# A minibinder against the 2'-5' RNA ligase from Clostridium

The binder covered an exposed strand edge of the Clostridium 2'-5' RNA ligase, together with the neighboring loops and parts of two helices. Every structure and every effect on binding described here came from a prediction of the complex, and none was measured.

Target sequence: MKYAIELYFDKETEEKILKLAKGIARERISEKYLEWKTRPHITIAIFNDIDIEKCDKLLKEIAKDTKSFPALLSSIGVFNNTRTVYLAPVVCGELIALHKNIHETFAFCDHSGWEYYTAGQWVPHCAVMLGSEDKESASVEATKYVIENYEVFPNSRYEEIGFVEVVMPVKEIKPHKLSISM

Starting binder, 71 residues: MKTILDLFIDLLEKGKDVQILQNKETGKLVVVVFNSIYMDDGDSVTYRYDHYYFEDGELKKETVEYTFDLK

The two are predicted to dock like this:
């Protein structure tokens, strides 16, 4: 069973990103993203089989000790091999520190086959369209749609983190709020 | 190559992972090609990107690096 740690945004940002994915589907470009019933997110790590009760407790402690921080989603990207279209965050020290803390805390977990999420290989991204086998042009069409319909919002923040079970539809385990206090 | 979007499409067809960034002050688009990630023995991580943009009708390239301490 595959489990992912997902970093989530403030509610307004989440709604705006989901609106983009719904628009891509409405334009008949791709519906795959919506079929997963996932929340907009940045994946920090993926593991094969975990002790979910133990791991969720550890993640709760990380969330408690991590202040919410800005989530400037400044660019639009495409991974050529998966044809995934995504919004890319400005990489900042807080994001890198969180990524490091998570991978150190969960070093005992099996991440075989998911090395692209490890330090030195991780390219943070928030998917808005998952790859399509039907049309070679879908990633270009989705990119054009996002250029025309997305505006960067300076008030975007990371506010939650949680495990999901990577199944269709995605099974959210228990999101934890990041700390608000200064 | 007539526009930054044309460059974006061309680089995708050549097998690159590509991003588009818009400068809100000028409205100009920049194509960003992932270059590499470098780790300095657990002390730091560096993200390296190639930025492409038009300036005075001429295509320019600039390599940009971001380094973060891990200690």
């Amino acid at each position: 069973m595959k489990y992912a740690i997902e970093l989530y945004f403030d509610k307004e940002t989440e709604e705006k990103i989901l609106k983009l994915a719904k628009g891509i589907a409405r334009e008949r470009i791709s519906e795959k993203y919506l079929e997963w019933k996932t929340r907009p997110h940045i994946t920090i790590a993926i593991f094969n089989d975990i002790d979910i009760e133990k791991c969720d407790k550890l993640l709760k402690e990380i969330a408690k000790d991590t202040k919410s921080f800005p989530a400037l989603l400044s660019s639009i990207g495409v991974f050529n091999n998966t044809r995934t279209v995504y919004l890319a965050p400005v990489v900042c020290g807080e994001l890198i520190a969180l990524h490091k803390n998570i991978h150190e805390t969960f070093a005992f977990c099996d991440h075989s086959g998911w090395e692209y999420y490890t330090a030195g290989q991780w390219v943070p991204h928030c998917a808005v369209m998952l790859g399509s086998e039907d049309k070679e042009s879908a990633s270009v069409e989705a990119t054009k749609y996002v250029i025309e319909n997305y505006e960067v919002f300076p008030n975007s923040r990371y506010e939650e983190i949680g495990f999901v079970e990577v199944v269709m539809p995605v099974k959210e385990i228990k999101p934890h709020k990041l700390s608000i206090s200064m | 190559m007539k526009t930054i979007l044309d460059l974006f499409i061309d680089l995708l067809e050549k097998g690159k992972d590509v991003q588009i960034l818009q400068n809100k002050e000028t409205g100009k688009l920049v194509v960003v090609v992932f270059n590499s990630i470098y780790m300095d023995d657990g002390d730091s991580v560096t993200y390296r990107y190639d930025h492409y943009y038009f300036e005075d009708g001429e295509l320019k390239k600039e390599t940009v690096e971001y380094t973060f301490d891990l200690k």

In the starting model, binder strand 1 paired with the target's strand edge through backbone hydrogen bonds, V18 to target V78 and I20 to target I76. The binder's helix lay against target V78 and the helix bearing V140, T143 and K144. Binder strands 2 to 4 faced target A119 to V123 and V91 to K100. Each design made one swap in the running best, beginning with this starting binder.

## Strand 2, the helix and the loop after it

Design 1 made the swap M39W in binder strand 2, where methionine rested on target A119 and G120. Relative to the running best, M39W was predicted to bind worse. Tryptophan reached the same residues, while binder L21 lost target S74 and binder L70 lost its backbone hydrogen bond to target K100. The rigid ring may have shifted the binder without finding new surface. M39 stayed.

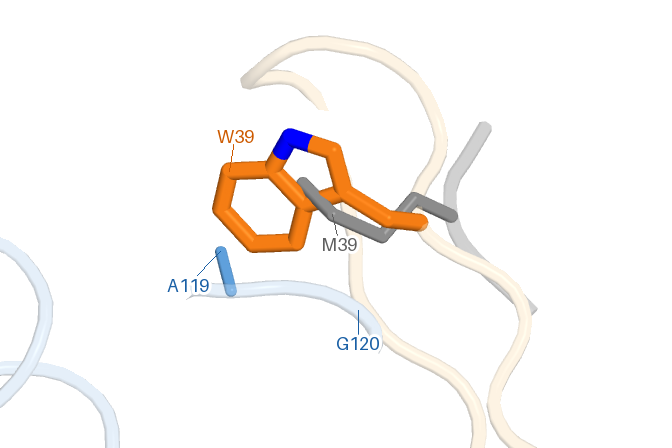
M39W beside target A119 and G120, with the old side chain in gray, the new one in orange and the target's residues in blue. The close-ups each come from a single predicted structure, whose polar contacts are dashed; only those that persist from model to model count as bonds in the text.

Design 2 made G15S in the loop after the binder's helix, where glycine only grazed target N80. Checked in silico, it looked like a downgrade in predicted binding. Serine grazed N80 too, so the contacts offered no explanation. Glycine allows backbone angles that strain other residues, and this turn may have needed them. G15 was kept.

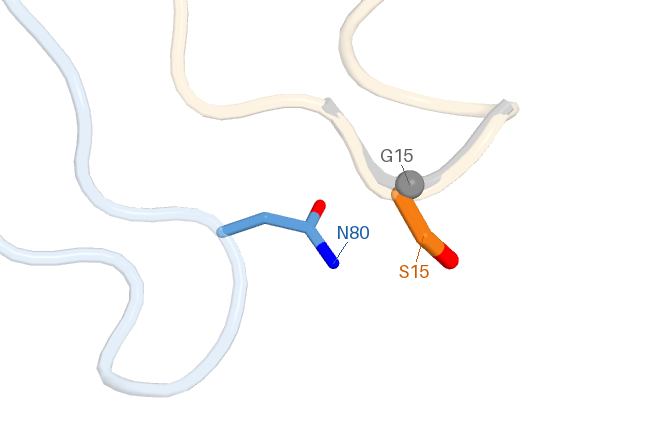
G15S near target N80.

Design 3 made L5Y in the binder's helix, where leucine lay against target K144. The change was predicted to hurt binding. Tyrosine met target I147 instead of K144, and binder F8 lost its contact with target V78. Giving up those contacts probably cost more than I147 returned. L5 stayed.

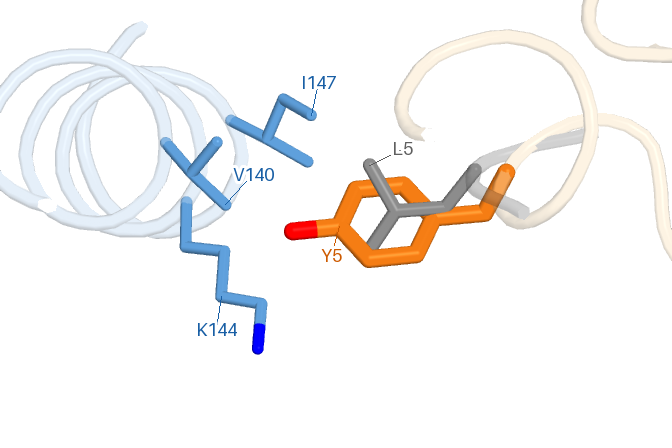
L5Y with target V140, K144 and I147.

Design 4 returned to binder G15, at the edge of target N80, with G15K. Compared with the running best, it was expected to bind worse. The lysine's backbone formed a hydrogen bond to N80, but that brought no net gain. With serine also ranking lower, a loop that preferred glycine was the simplest reading, and glycine remained.

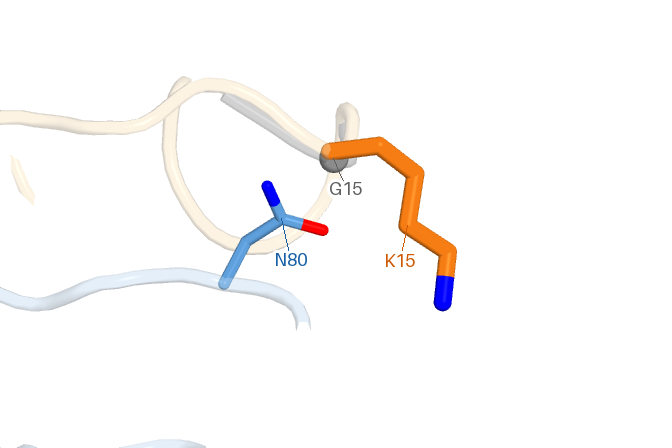
G15K near target N80.

## Strand 3 and the helix face

Design 5 made V45L in binder strand 3, where valine touched target I96. In silico, this looked like an upgrade in modelled binding. Leucine kept I96 as its partner, although binder L21 slipped off target S74. Leucine reaches farther than valine and may have fitted more snugly against the nonpolar isoleucine. V45L was carried forward into the running best.

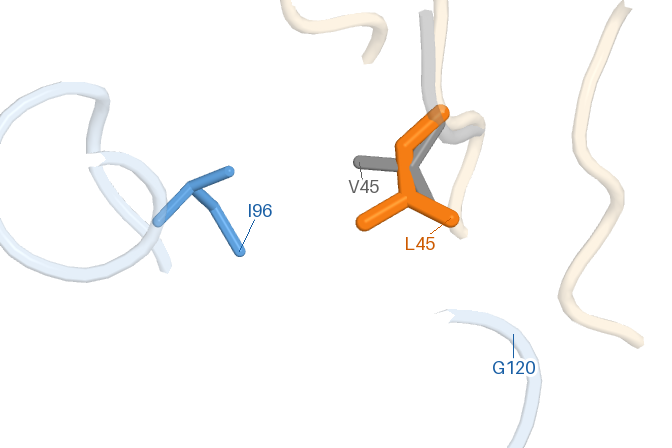
V45L with target I96 and G120.

Design 6 made F8Y in the binder's helix, where phenylalanine sat against target V78 and T143. The change was predicted to hurt binding badly. Tyrosine stayed on T143 and hydrogen-bonded to it, but lost V78. The added hydroxyl probably displaced the ring from a close nonpolar fit, and the new bond did not make up for it. F8 was retained.

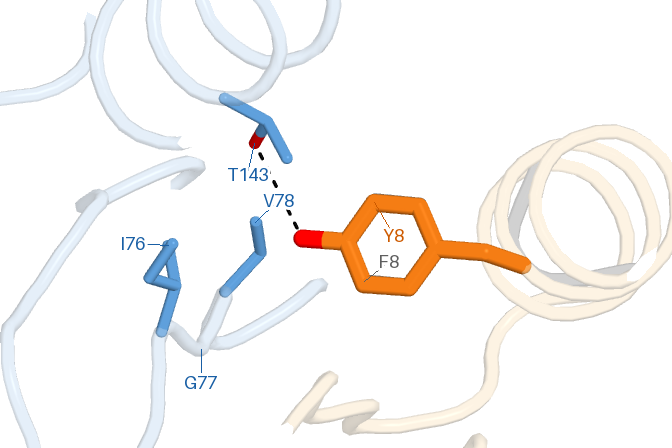
F8Y among target I76, G77, V78 and T143.

Design 7 made D43K in binder strand 3, where aspartate had no lasting contact with the target. Relative to the running best, D43K was predicted to bind about the same. Lysine found no partner either, so the reversed charge apparently sat too far away to matter. The swap was not taken up.

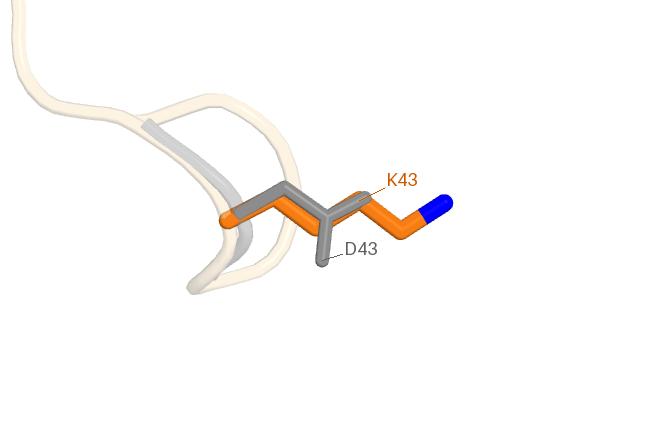
D43K, with no target residue close enough to be drawn.

Design 8 made L5Q, replacing the binder leucine that leaned on target K144. The check in silico showed a large downgrade in computed binding. Glutamine held no consistent contact with the target. Lysine has a long hydrocarbon stem beneath its charge, and a polar amide was probably a poor substitute for leucine against it. L5 stayed.

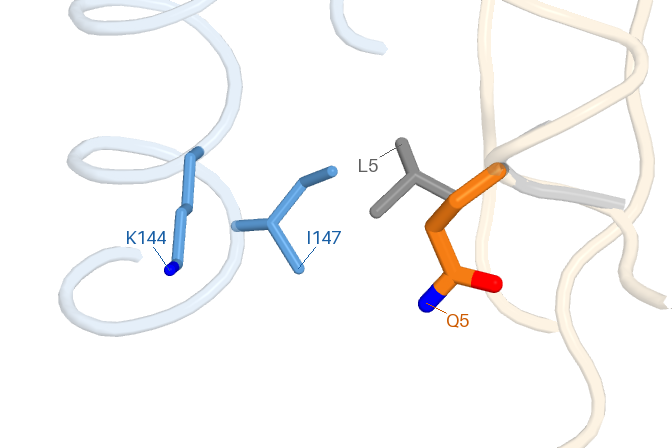
L5Q with target K144 and I147.

## Strands 4, 1 and 3

Design 9 made F68V in binder strand 4, where phenylalanine spanned target V91, C92, G93 and I96. The change was predicted to weaken binding greatly. Valine kept the other partners but no longer reached V91. A glycine such as G93 leaves backbone exposed, which a broad, flat ring probably covered better than a small branched side chain. F68 remained.

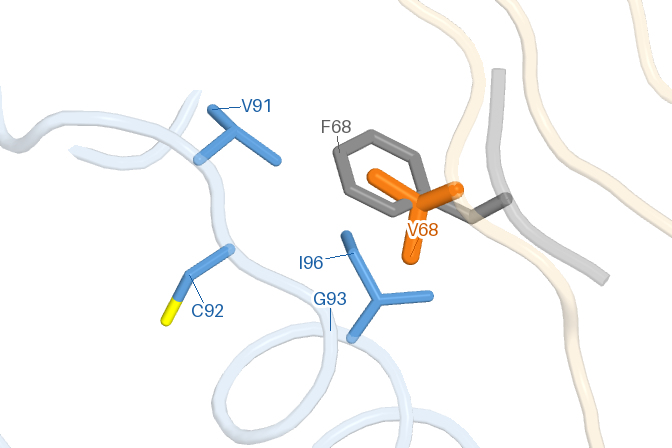
F68V against target V91, C92, G93 and I96.

Design 10 made Q22R in binder strand 1, where glutamine did not reliably touch the target. Against the running best, Q22R was expected to bind better. Arginine only brushed target I147 and showed no salt bridge, so the contacts did little to explain the gain. Q22R joined V45L in the running best.

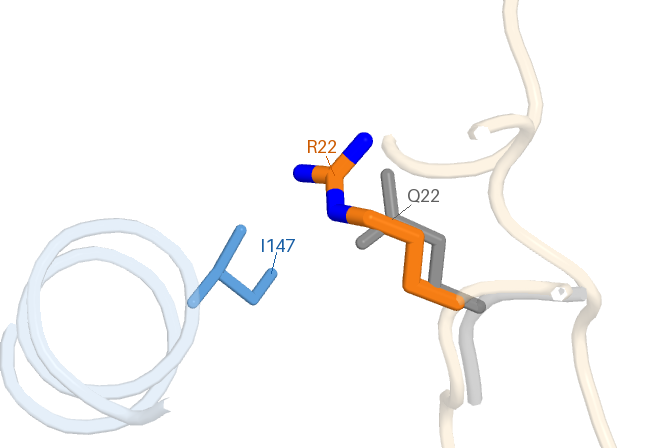
Q22R near target I147.

Design 11 made Y47M in binder strand 3. Tyrosine lay against target V91, I96 and W122 and hydrogen-bonded to the W122 backbone. Checked in silico, the swap looked like a severe downgrade in predicted binding. Methionine made no persistent contact, binder F34 lost target V123, and binder I37 lost target Q121. The ring and hydroxyl together had probably anchored the sheet to this target loop. Y47 was kept.

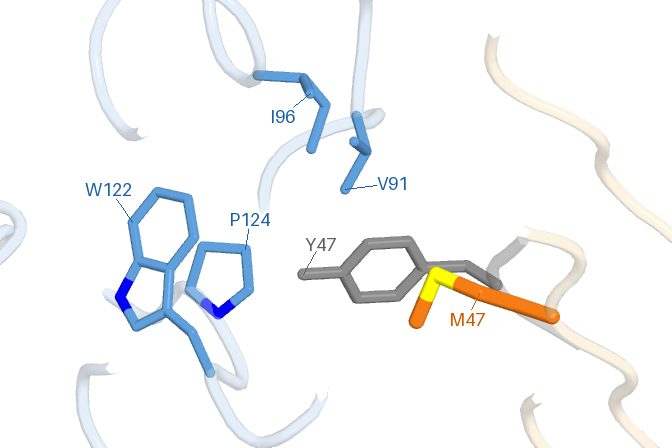
Y47M with target V91, I96, W122 and P124.

## The helix, the tail and strand 1

Design 12 made L5W, again at the binder leucine resting on target K144. The change was predicted to be about neutral for binding. Tryptophan kept K144 and added target T143 and I147. Binder L29 also gained I147, while binder I20 lost its packing against target I76, so gains and losses may have canceled. Unlike tyrosine and glutamine, tryptophan preserved the K144 contact, which suggested that covering this lysine mattered more than size. The running best kept leucine.

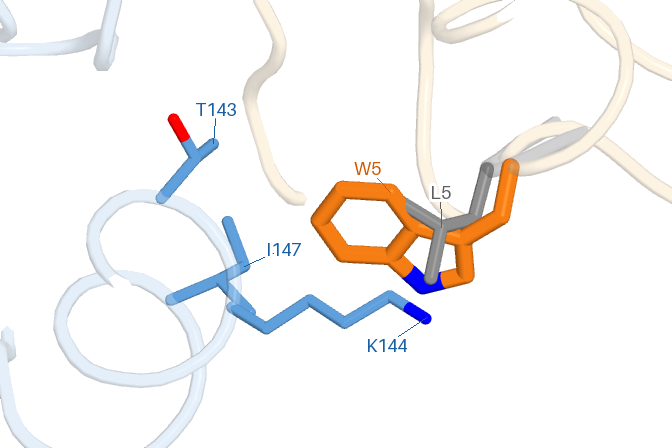
L5W against target T143, K144 and I147.

Design 13 made K71N at the binder's C terminus, where lysine made only glancing contact with target K100. Relative to the running best, K71N was expected to bind about as well. Asparagine did not settle against the target, and the terminal side chain seemed to contribute little either way. K71 stayed.

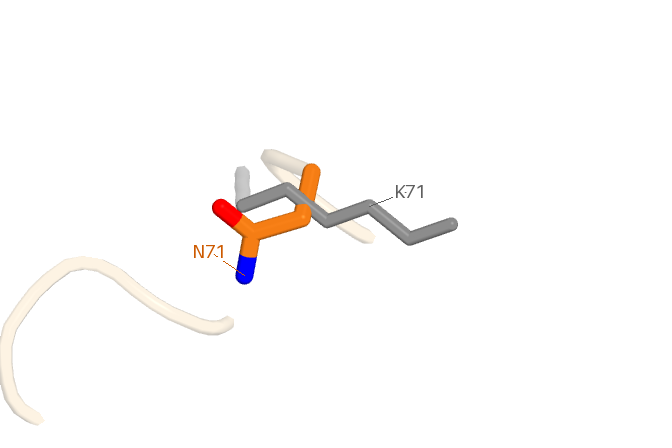
K71N, with no target residue near enough to appear.

Design 14 made Q19W in binder strand 1. Glutamine hydrogen-bonded to target S75 and Y86 and lay against G77 and Y86. In silico, the swap looked like a major downgrade in modelled binding. Tryptophan spread over target S75, I76, G77, Y86 and V123 and kept a hydrogen bond to Y86, but lost the one to S75. Binder L12 also lost its backbone bond to target N80, and binder I20 its packing against target I76. The bulky ring probably disturbed the fit along the strand edge despite touching more of it. Q19 remained.

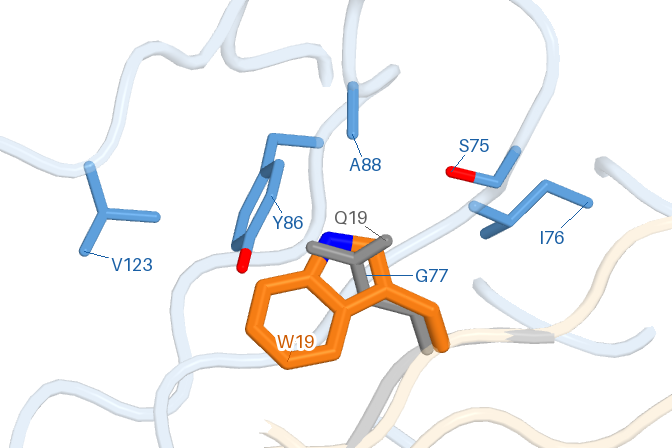
Q19W among target S75, I76, G77, Y86, A88 and V123.

## Strands 4 and 2

Design 15 made F68I, replacing the binder ring that covered target V91, C92, G93 and I96. The change was predicted to hurt binding substantially. Isoleucine touched all the same residues, though binder L70 lost its backbone hydrogen bond to target K100. Together with the valine result, this suggested that nonpolar character was not enough and that the patch suited the shape of the ring. F68 stayed.

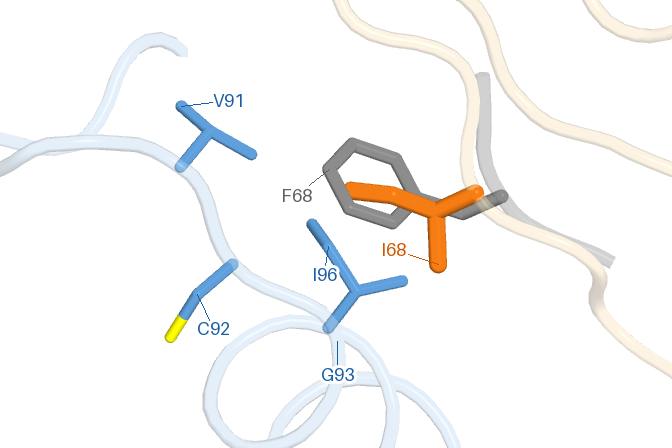
F68I against target V91, C92, G93 and I96.

Design 16 made F34L in binder strand 2, where phenylalanine rested on target V123. Relative to the running best, F34L was predicted to bind better. Leucine touched the same valine, so the contacts alone did not account for the gain. A smaller nonpolar side chain may have let the sheet settle more comfortably. F34L was carried forward.

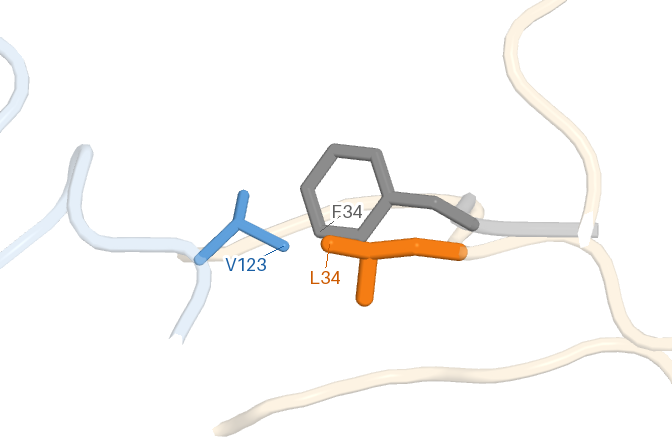
F34L beside target V123.

Design 17 made I37H in binder strand 2, where isoleucine lay along target G120 and Q121. Checked in silico, it looked like a steep downgrade in computed binding. Histidine kept G120 and hydrogen-bonded to the backbone of target W122, but lost Q121. The polar ring probably fitted this loop less well than isoleucine, which also favors strand geometry. I37 was retained.

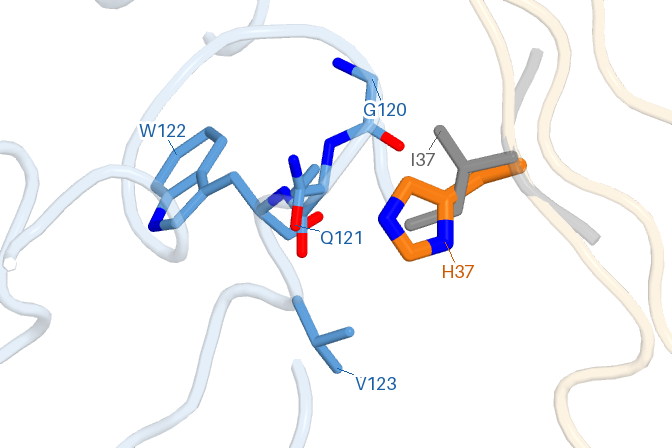
I37H with target G120, Q121, W122 and V123.

## The whole interface

The best design overall was design 16, carrying Q22R, F34L and V45L. It was predicted to bind far better than the starting binder, and its interface was modelled with confidence.

Final binder: MKTILDLFIDLLEKGKDVQILRNKETGKLVVVVLNSIYMDDGDSLTYRYDHYYFEDGELKKETVEYTFDLK

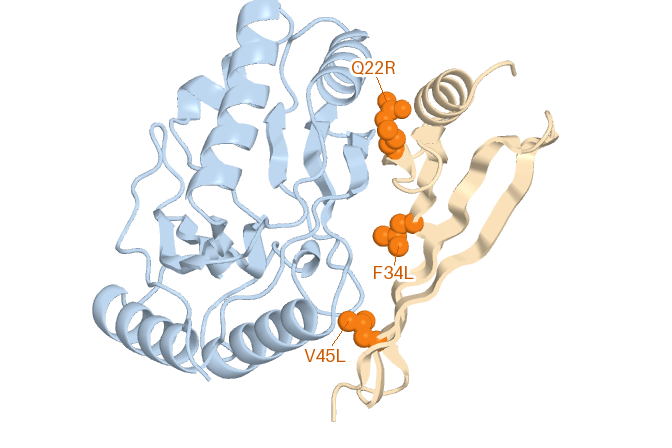
The whole final complex, with the target in pale blue, the binder in pale orange and the side chains that differ from the start as orange spheres.

The predictions favored a binder that paired with target I76 and V78 through its backbone and kept Q19 for hydrogen bonds to target S75 and Y86. On the binder's helix, they favored F8 against target V78 and T143, and leucine or tryptophan at position 5 to cover target K144, followed by glycine at loop position 15.

On the binder's sheet, they favored Y47 bonded to the backbone of target W122 and the flat ring of F68 over target V91, C92, G93 and I96. Aliphatic side chains were preferred around these anchors: L34 on target V123, I37 and M39 along target A119 to Q121, and L45 on target I96. Arginine was favored at binder position 22 for unclear reasons, while the swaps at 43 and 71 made little difference.

The predictions argued against replacing the binder's aromatic anchors, putting tryptophan at 19 or 39, and trading nonpolar packing for polar groups at 5, 8 or 37, even when a new hydrogen bond came with the trade.